Reading an antibody interface on a bacterial sigma factor

A lone tryptophan stands out among the greasy and charged side chains of a helical surface on a sigma factor from Neglectibacter timonensis. The binder modelled against this surface is an antibody Fv. Every structure and every effect on binding described here comes from a computer model's assessment of the interface, and none is measured.

Target sequence: MVEKPKTAVLIQAARKGDRQAFTTLIGFYRQTLYATAMAITHNENNAMDAIQDTVLSMWEKLGSLKKPAYFKSWMTRILINRKLQVQVGHPAVENWGFR

Starting antibody: VH: EVKLVESGGGLVKPGGSLKLSCAASGFDLNDYPLSWVRQTPEKRLEWVVSIDSEEKKSYLDSVKGRFTVSRDNARNILYLQMTSLRSEDTAMYFCARSKWLFGFLISGMEVWGAGTSVTVSS VL: DVLMTQTPLSLPVSLGDQASISCRSSQTLLNSFGFSSLDWFLQKPGQSPKLLIYKISKRASGVPDRFSGSGSGTDFTLKISRVEAEDLGVYYCFQQPENYGTFGGGTKLEIK

Modelled complex:
């Protein structure tokens, strides 16, 4: 019998630079990321950009997550905050936009 | 400076073998998805193989079992071992680096080498 | 068995014209998050391909704003608002959502 690793185990491995663990962890939240990004952006291109930026930010900031139990809310906050950063105007070429 | 340089192309008979090299500088090959792309004499571009930062490899169906992609992380070189070569494998072979670190968010091939020529002819 | 069809195969223009290049896939290709993505490359004679547009509409670094990409599903378009001599060459579309990359057949932008 094979069981999937718990989120906490994957988070610890990803903090140490394990890209496969991080990719697996992101895979568990694929549907959440999609639904949240689409709800905020209402546009597939912008939602994909928001998810991509969020995944990169999570990779960079994973060391700041102190409790695994907060992972989903922490991830969701990163996604929402990127949208708020560009809410005032059109994004530059290197930014993603809210449309 | 980020750069890719291919080598190892040449003239080979059908059924023969070649090993292509792609030397990278300015970045660590292990950090990015990488691809081999070929251009036929008719100027058609064909994706041949990708290897992501997690060592997942994906091949064009017509080259499966004949081509093998690999990396030497210590030397920062990407290889393409080609065997059982056919006339339709004649092409300019490019290596390319993805814009992004993670393979599941595939995005454009941003950095390209100049290519190395492979001719398969009797 | 995905087929990427570009039209037109050849696009003769005068400098300063608008140009529009179409790319159609035989089926919708989605990444693991459920999105379509498509890239555009320009290859000038004697050079390797260069990335112009990624993720349907994002300009690569150094690409002028006269280039724009759009589309969804199976239909994608590259537009050039004012063609310049440096824009001449062959344009290719490309998709690789997860495991398998596919290029379009190319569109040659040339002076008529």

Antibody residues carry H: for the heavy chain or L: for the light chain and are numbered sequentially along each. Residues without a prefix are the target's. At the outset, CDR-H3 lies against F22, V55, L56 and W59, CDR-L1 covers the stretch around I26, Y34 and I51, and CDR-L2 lysines pair with D49. Each design is built on the baseline, the best so far, and compared with it.

What happens with H:E55→G, L:L30→R, L:F33→W and L:S37→L? The first two positions make no lasting contact, L:F33 rests against I26, R30, L33 and I51, and L:S37 meets M48. Predicted affinity increases, and this becomes the baseline. The pose shifts, L:R30 forms a salt bridge with E44, and the tryptophan and leucine keep their predecessors' partners. The charge pair and a greasier neighbour for M48 plausibly help, though neither is tested alone.

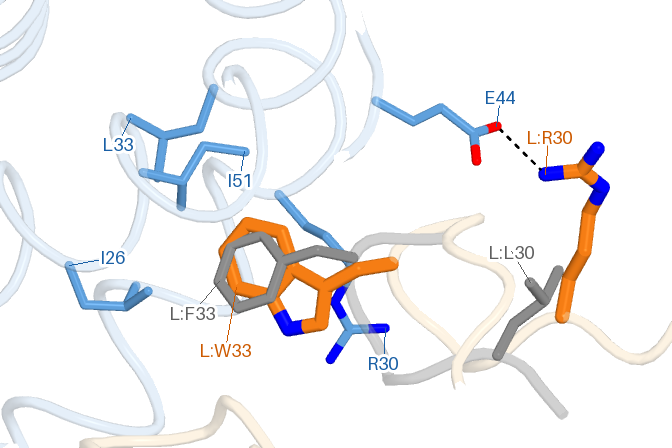
L:F33→W and L:L30→R are shown with old side chains in gray, new ones in orange and target residues I26, R30, L33, E44 and I51 in blue. Only one of the repeated predictions is pictured each time, with dashes for its possible hydrogen bonds; the discussion ignores those that don't recur across predictions.

How does L:W33→F fare alongside H:P33→M, H:L101→Q and H:S107→N? The tryptophan covers I26, R30, L33 and I51, H:L101 grazes Q52 and L56, and the others have no steady partner. This design is superior by the score and is carried forward. Phenylalanine reaches the same residues, so the larger ring seems unnecessary. H:Q101 brushes L56 and H:N107 brushes N95. As the pose moves, H:E54 gains a hydrogen bond to T23 and L:S32 settles against R30, which may contribute.

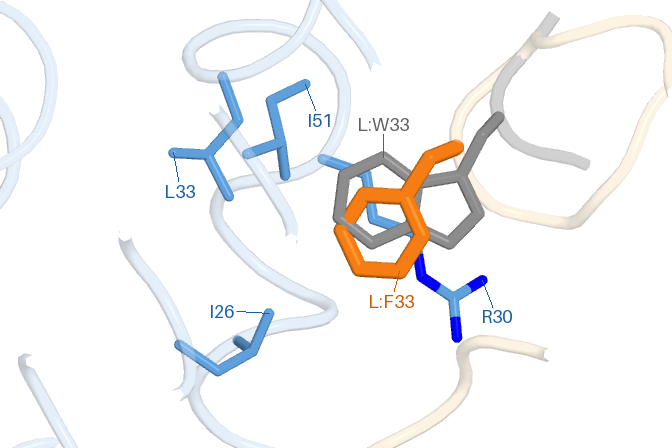
L:W33→F is shown beside I26, R30, L33 and I51.

What follows from H:E54→Y, H:L105→Y and L:K55→I? H:E54 hydrogen bonds with Q20 and T23, and H:L105 has a backbone hydrogen bond with Q52. L:K55 pairs with D49, bonds with N45 and Q52, and touches M48. The result is a large predicted loss. In a shifted pose, H:Y54 merely leans on Q20, H:Y105 has no steady partner, and L:I55 sits against D49 and Q52. Isoleucine offers neither charge nor a side-chain hydrogen bond, and the loss of polar links across these positions is a likely cause.

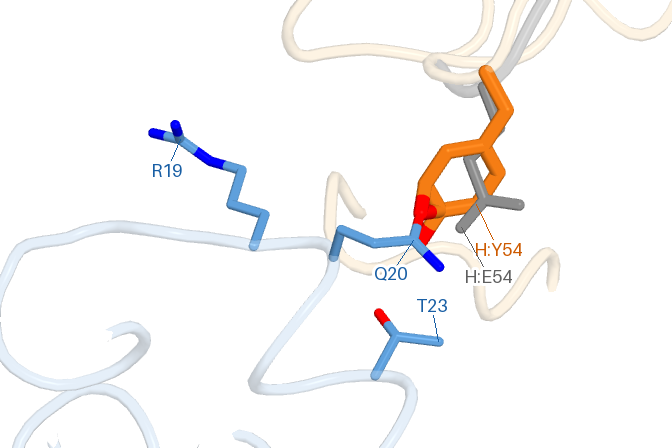
H:E54→Y is shown near R19, Q20 and T23, with the old binder overlaid on the new pose.

Where do H:F102→Y, L:S32→G, L:G34→L and L:Y54→L lead? H:F102 nestles among R19, F22, V55 and W59, L:S32 touches R30, L:G34 skims Y34, and framework residue L:Y54 has no regular contact. Predicted affinity decreases sharply, and the model cannot place the antibody reliably. A hydroxyl may suit the greasy patch poorly, or replacing glycine may strain CDR-L1, but there are no contacts to decide by.

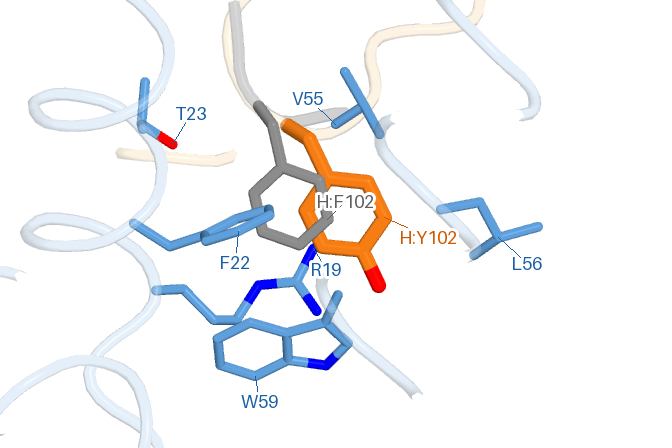
H:F102→Y is shown with R19, F22, T23, V55, L56 and W59.

What about L:F33→I, L:S36→I and L:S57→H? The phenylalanine spans I26, R30, L33 and I51, L:S36 just reaches E44, and L:S57 hydrogen bonds to N45. The design is inferior by the score. L:I33 retains only R30, L:I36 skims E44 and M48, and L:H57 touches N45 without the bond. A short, branched side chain probably cannot cover what either aromatic ring does.

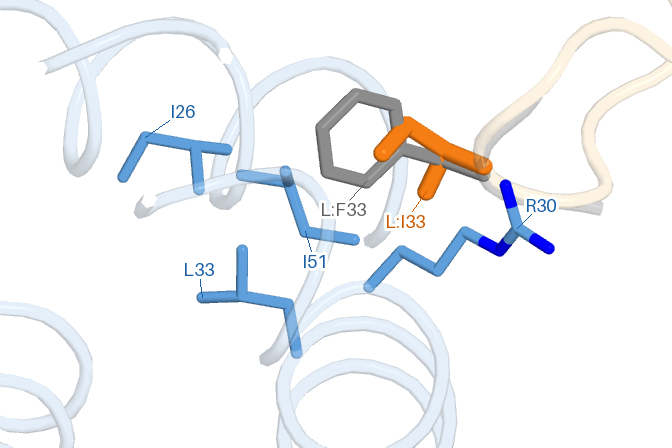
L:F33→I is shown beside I26, R30, L33 and I51.

How do H:F104→I, H:L105→I, L:Y54→H and L:A60→G compare with the baseline? H:F104 lies against I51 and Q52, H:L105 has its backbone bond with Q52, and the light-chain pair lack steady contacts. Together they bring a predicted loss. H:I104 meets Q52 and V55, while H:I105 loses the bond and only grazes Q52. Adjacent side chains that branch close to the backbone may distort the loop.

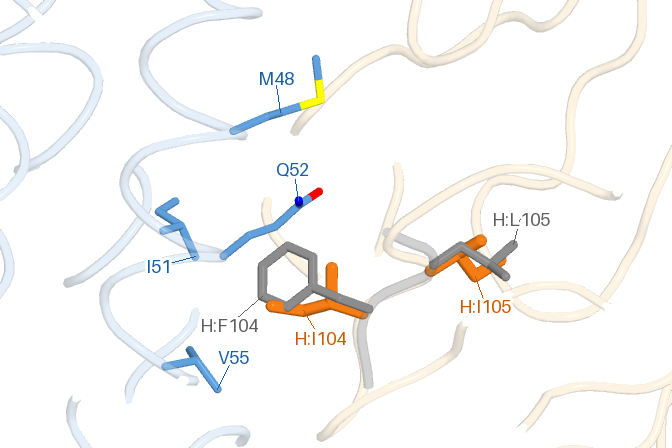
H:F104→I and H:L105→I are shown with M48, I51, Q52 and V55.

What comes of H:R97→H, H:F102→L and L:S61→V? Only H:F102 holds the target, at R19, F22, V55 and W59. Predicted affinity decreases. Leucine keeps F22, V55 and W59 and adds L56, but gives up R19. A flat ring may fill this space better, although the other substitutions could share responsibility.

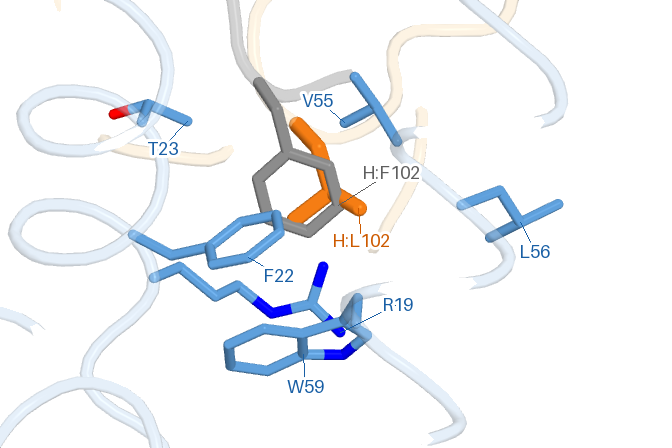
H:F102→L is shown with R19, F22, T23, V55, L56 and W59.

And if H:R97→H comes with H:Q101→R, H:E110→D and L:A60→V? H:Q101 brushes L56, and the rest have no lasting partner. The score is essentially level, so the baseline stays. H:R101 rests more fully on L56 and H:D31 pairs with R19, while L:K55 leaves M48. Since H:H97 appears tolerated here, the previous loss more likely arises from H:F102→L or L:S61→V.

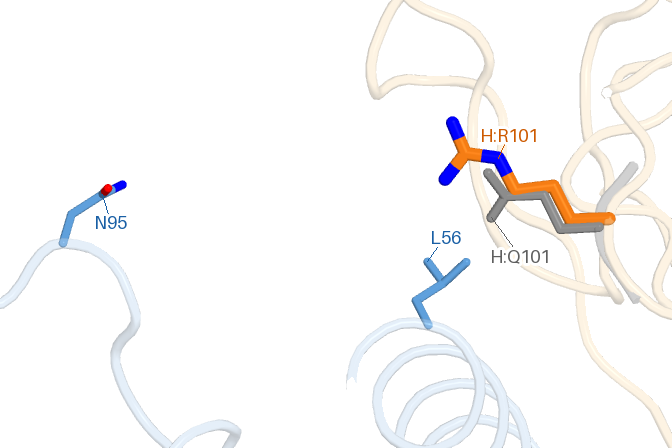
H:Q101→R is shown near L56 and N95.

What is the effect of H:L105→R, L:R30→Y, L:F35→L and L:S57→Y? The old residues supply, in order, the backbone bond with Q52, the salt bridge to E44, a ring among Y34, E44, A47, M48 and I51, and a hydrogen bond to N45. This design is far inferior by the score. The salt bridge disappears, H:R105 only skims Q52, and L:L35 no longer reaches A47 or I51. L:Y57 touches N45 and bonds with D49, apparently too little to offset the weakened CDR-L1 contacts.

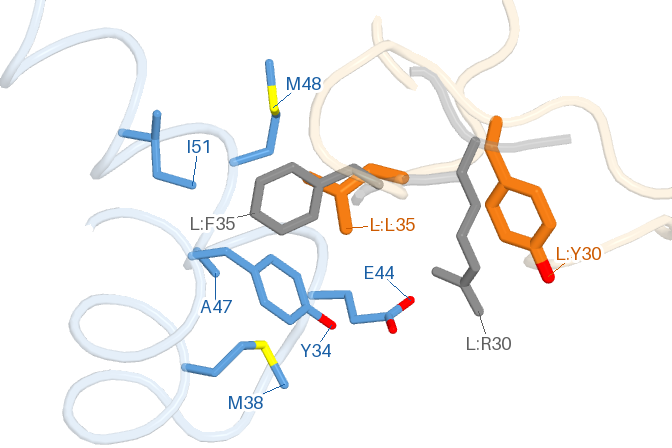
L:F35→L and L:R30→Y are shown with Y34, M38, E44, A47, M48 and I51.

How does the model respond to H:R97→F, H:K99→T and L:Y54→F? Of these, only H:K99 consistently touches the target, at N95. There is a predicted loss. The pose shifts, with H:F97 against P91 and H:T99 just reaching G89 and P91. These contacts near the target's C-terminal end do not clearly explain the result.

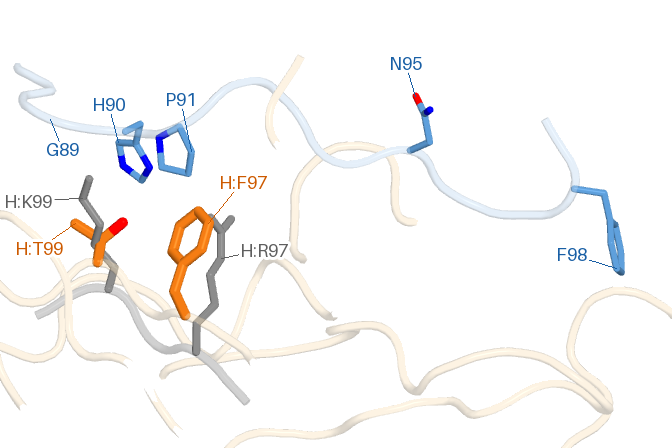
H:K99→T and H:R97→F are shown with G89, H90, P91, N95 and F98.

What do H:N30→S, H:E54→D, H:F104→L and H:E110→D do together? H:E54 bonds with Q20 and T23, H:F104 meets I51 and Q52, and the others make no steady contact. Predicted affinity is about unchanged, and the baseline is kept. The shorter H:D54 touches Q20 without the hydrogen bonds, and H:L104 lies against M48 and Q52. Neither those bonds nor that ring appears indispensable, unless opposing effects cancel.

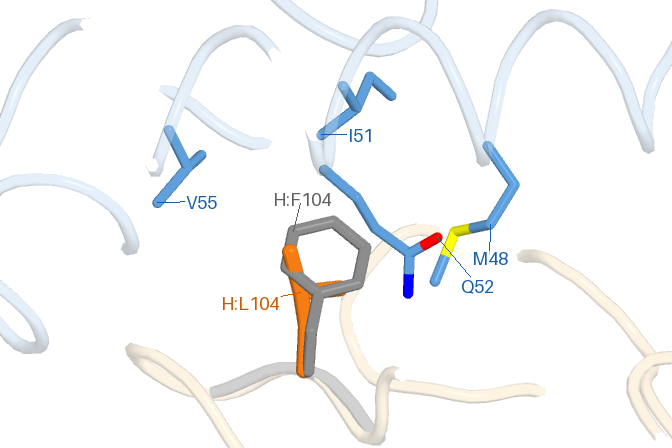
H:F104→L is shown with M48, I51, Q52 and V55.

Where does the antibody stand after H:Y32→R, H:R97→K, H:G103→V and L:F35→H? The first two have no regular partner, H:G103 grazes T23, and L:F35 sits among Y34, E44, A47, M48 and I51. The predicted loss is large, and no dependable arrangement emerges. Histidine may be too polar for this mostly hydrophobic patch, and valine may restrict a loop that needs glycine's flexibility, but both remain guesses.

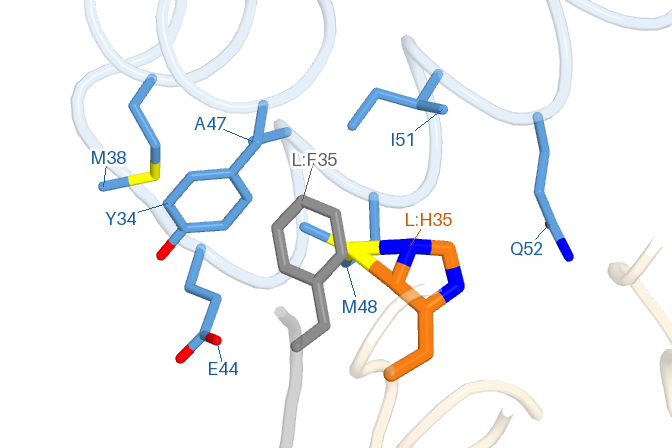
L:F35→H is shown with Y34, M38, E44, A47, M48, I51 and Q52.

What if H:F104→L is combined with H:D31→E and H:K99→D? H:F104 touches I51 and Q52, H:K99 touches N95, and H:D31 has no steady contact in the baseline. This is a predicted gain, and all three substitutions enter the baseline. H:L104 now rests on V55, while neither new acid holds the target. Nearby, H:Q101 hydrogen bonds to R19 and H:F102 adds L56. CDR-H3 may be better seated, but the leucine also appears in the preceding level result, so it cannot take the credit alone.

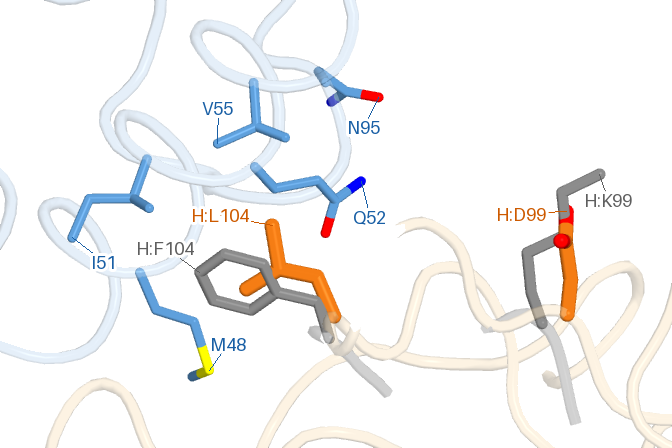
H:F104→L and H:K99→D are shown with M48, I51, Q52, V55 and N95.

How do H:L104→I, L:S32→E, L:F35→K and L:S36→N turn out? H:L104 meets V55, L:S32 meets R30, L:F35 occupies its patch between Y34 and I51, and L:S36 skims M48. Predicted affinity decreases greatly. The pose shifts, and L:K35 leaves that patch for a salt bridge with D49. L:E32 only brushes R30, L:N36 has no steady partner, and H:I104 touches Q52, V55 and L56. The new charge pair probably cannot replace the ring's broad hydrophobic contact.

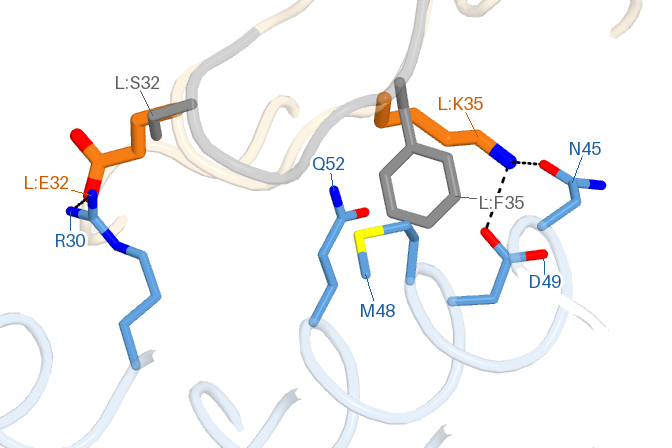
L:F35→K and L:S32→E are shown with R30, N45, M48, D49 and Q52, with the old binder overlaid on the new pose.

What results from H:F102→Y with L:F33→L, L:S36→G and L:I56→G? H:F102 contacts R19, F22, V55, L56 and W59, L:F33 contacts I26, R30 and I51, L:S36 grazes M48, and L:I56 has no lasting partner. By the score the design is far inferior, and its placement is too uncertain to read. Altering both rings may loosen the two chains' hold at once.

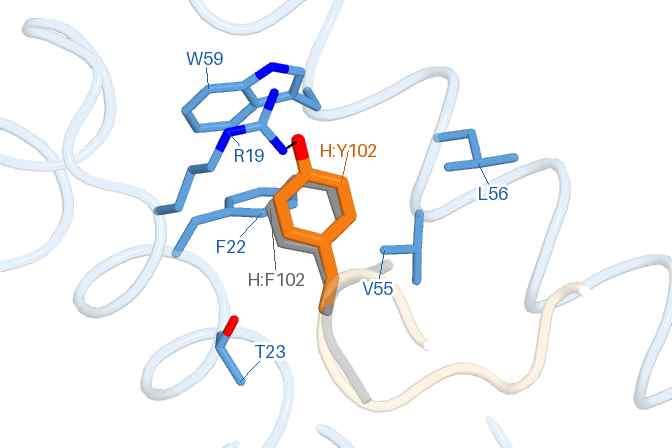
H:F102→Y is shown among R19, F22, T23, V55, L56 and W59.

And what of H:F102→Y with H:I106→W, L:F33→E and L:K55→Y? The phenylalanines hold the patches just described, H:I106 touches Q52, and L:K55 meets M48 and bonds with Q52. A large predicted loss follows, again without a trustworthy pose. Glutamate is probably a poor neighbour for I26 and I51. Every design with H:Y102 loses its pose, which makes the hydroxyl suspect, though it is never tested alone.

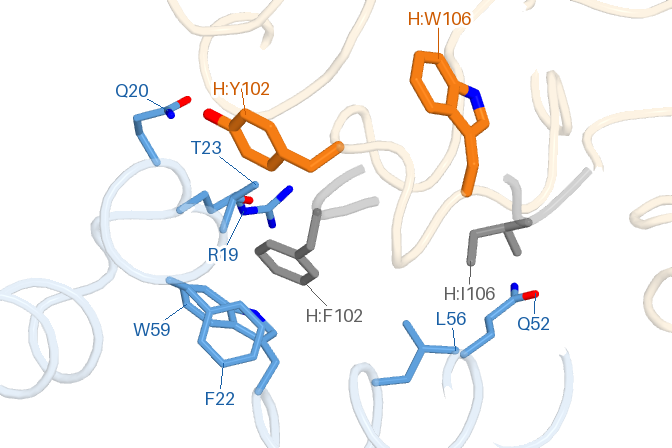
H:F102→Y and H:I106→W are shown with R19, Q20, F22, T23, Q52, L56 and W59.

The best design overall is the one that introduces H:D31→E, H:K99→D and H:F104→L. It also retains H:P33→M, H:E55→G, H:L101→Q, H:S107→N, L:L30→R and L:S37→L. It is far superior to the starting antibody by the score, and its predicted interface is moderately confident.

Final antibody: VH: EVKLVESGGGLVKPGGSLKLSCAASGFDLNEYMLSWVRQTPEKRLEWVVSIDSEGKKSYLDSVKGRFTVSRDNARNILYLQMTSLRSEDTAMYFCARSDWQFGLLINGMEVWGAGTSVTVSS VL: DVLMTQTPLSLPVSLGDQASISCRSSQTLRNSFGFSLLDWFLQKPGQSPKLLIYKISKRASGVPDRFSGSGSGTDFTLKISRVEAEDLGVYYCFQQPENYGTFGGGTKLEIK

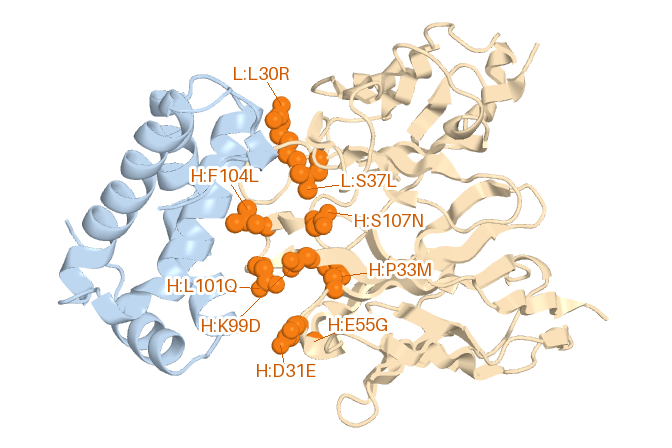
The whole final complex is shown with the target in pale blue, the binder in pale orange and side chains that differ from the start as orange spheres.

For this target, the predictions favor three aromatic anchors: H:F102 against F22, V55, L56 and W59, L:F33 against I26, R30 and I51, and L:F35 against Y34, A47, M48 and I51. Phenylalanine suits each, and tryptophan also appears acceptable at L:33. Leucines at H:104 and L:37 add hydrophobic contact with V55 and M48.

Around these anchors, the predictions favor matched polar partners: L:R30 for E44, L:K58 for D49, L:K55 for Q52, H:Q101 for R19, and an acid at H:54 near Q20 and T23. They argue against aliphatic, polar or charged replacements for the rings, tyrosine at H:102, isoleucine at H:104, and removing the positive charges at L:30 and L:55. Because substitutions always come in groups, these preferences are inferences from recurring patterns.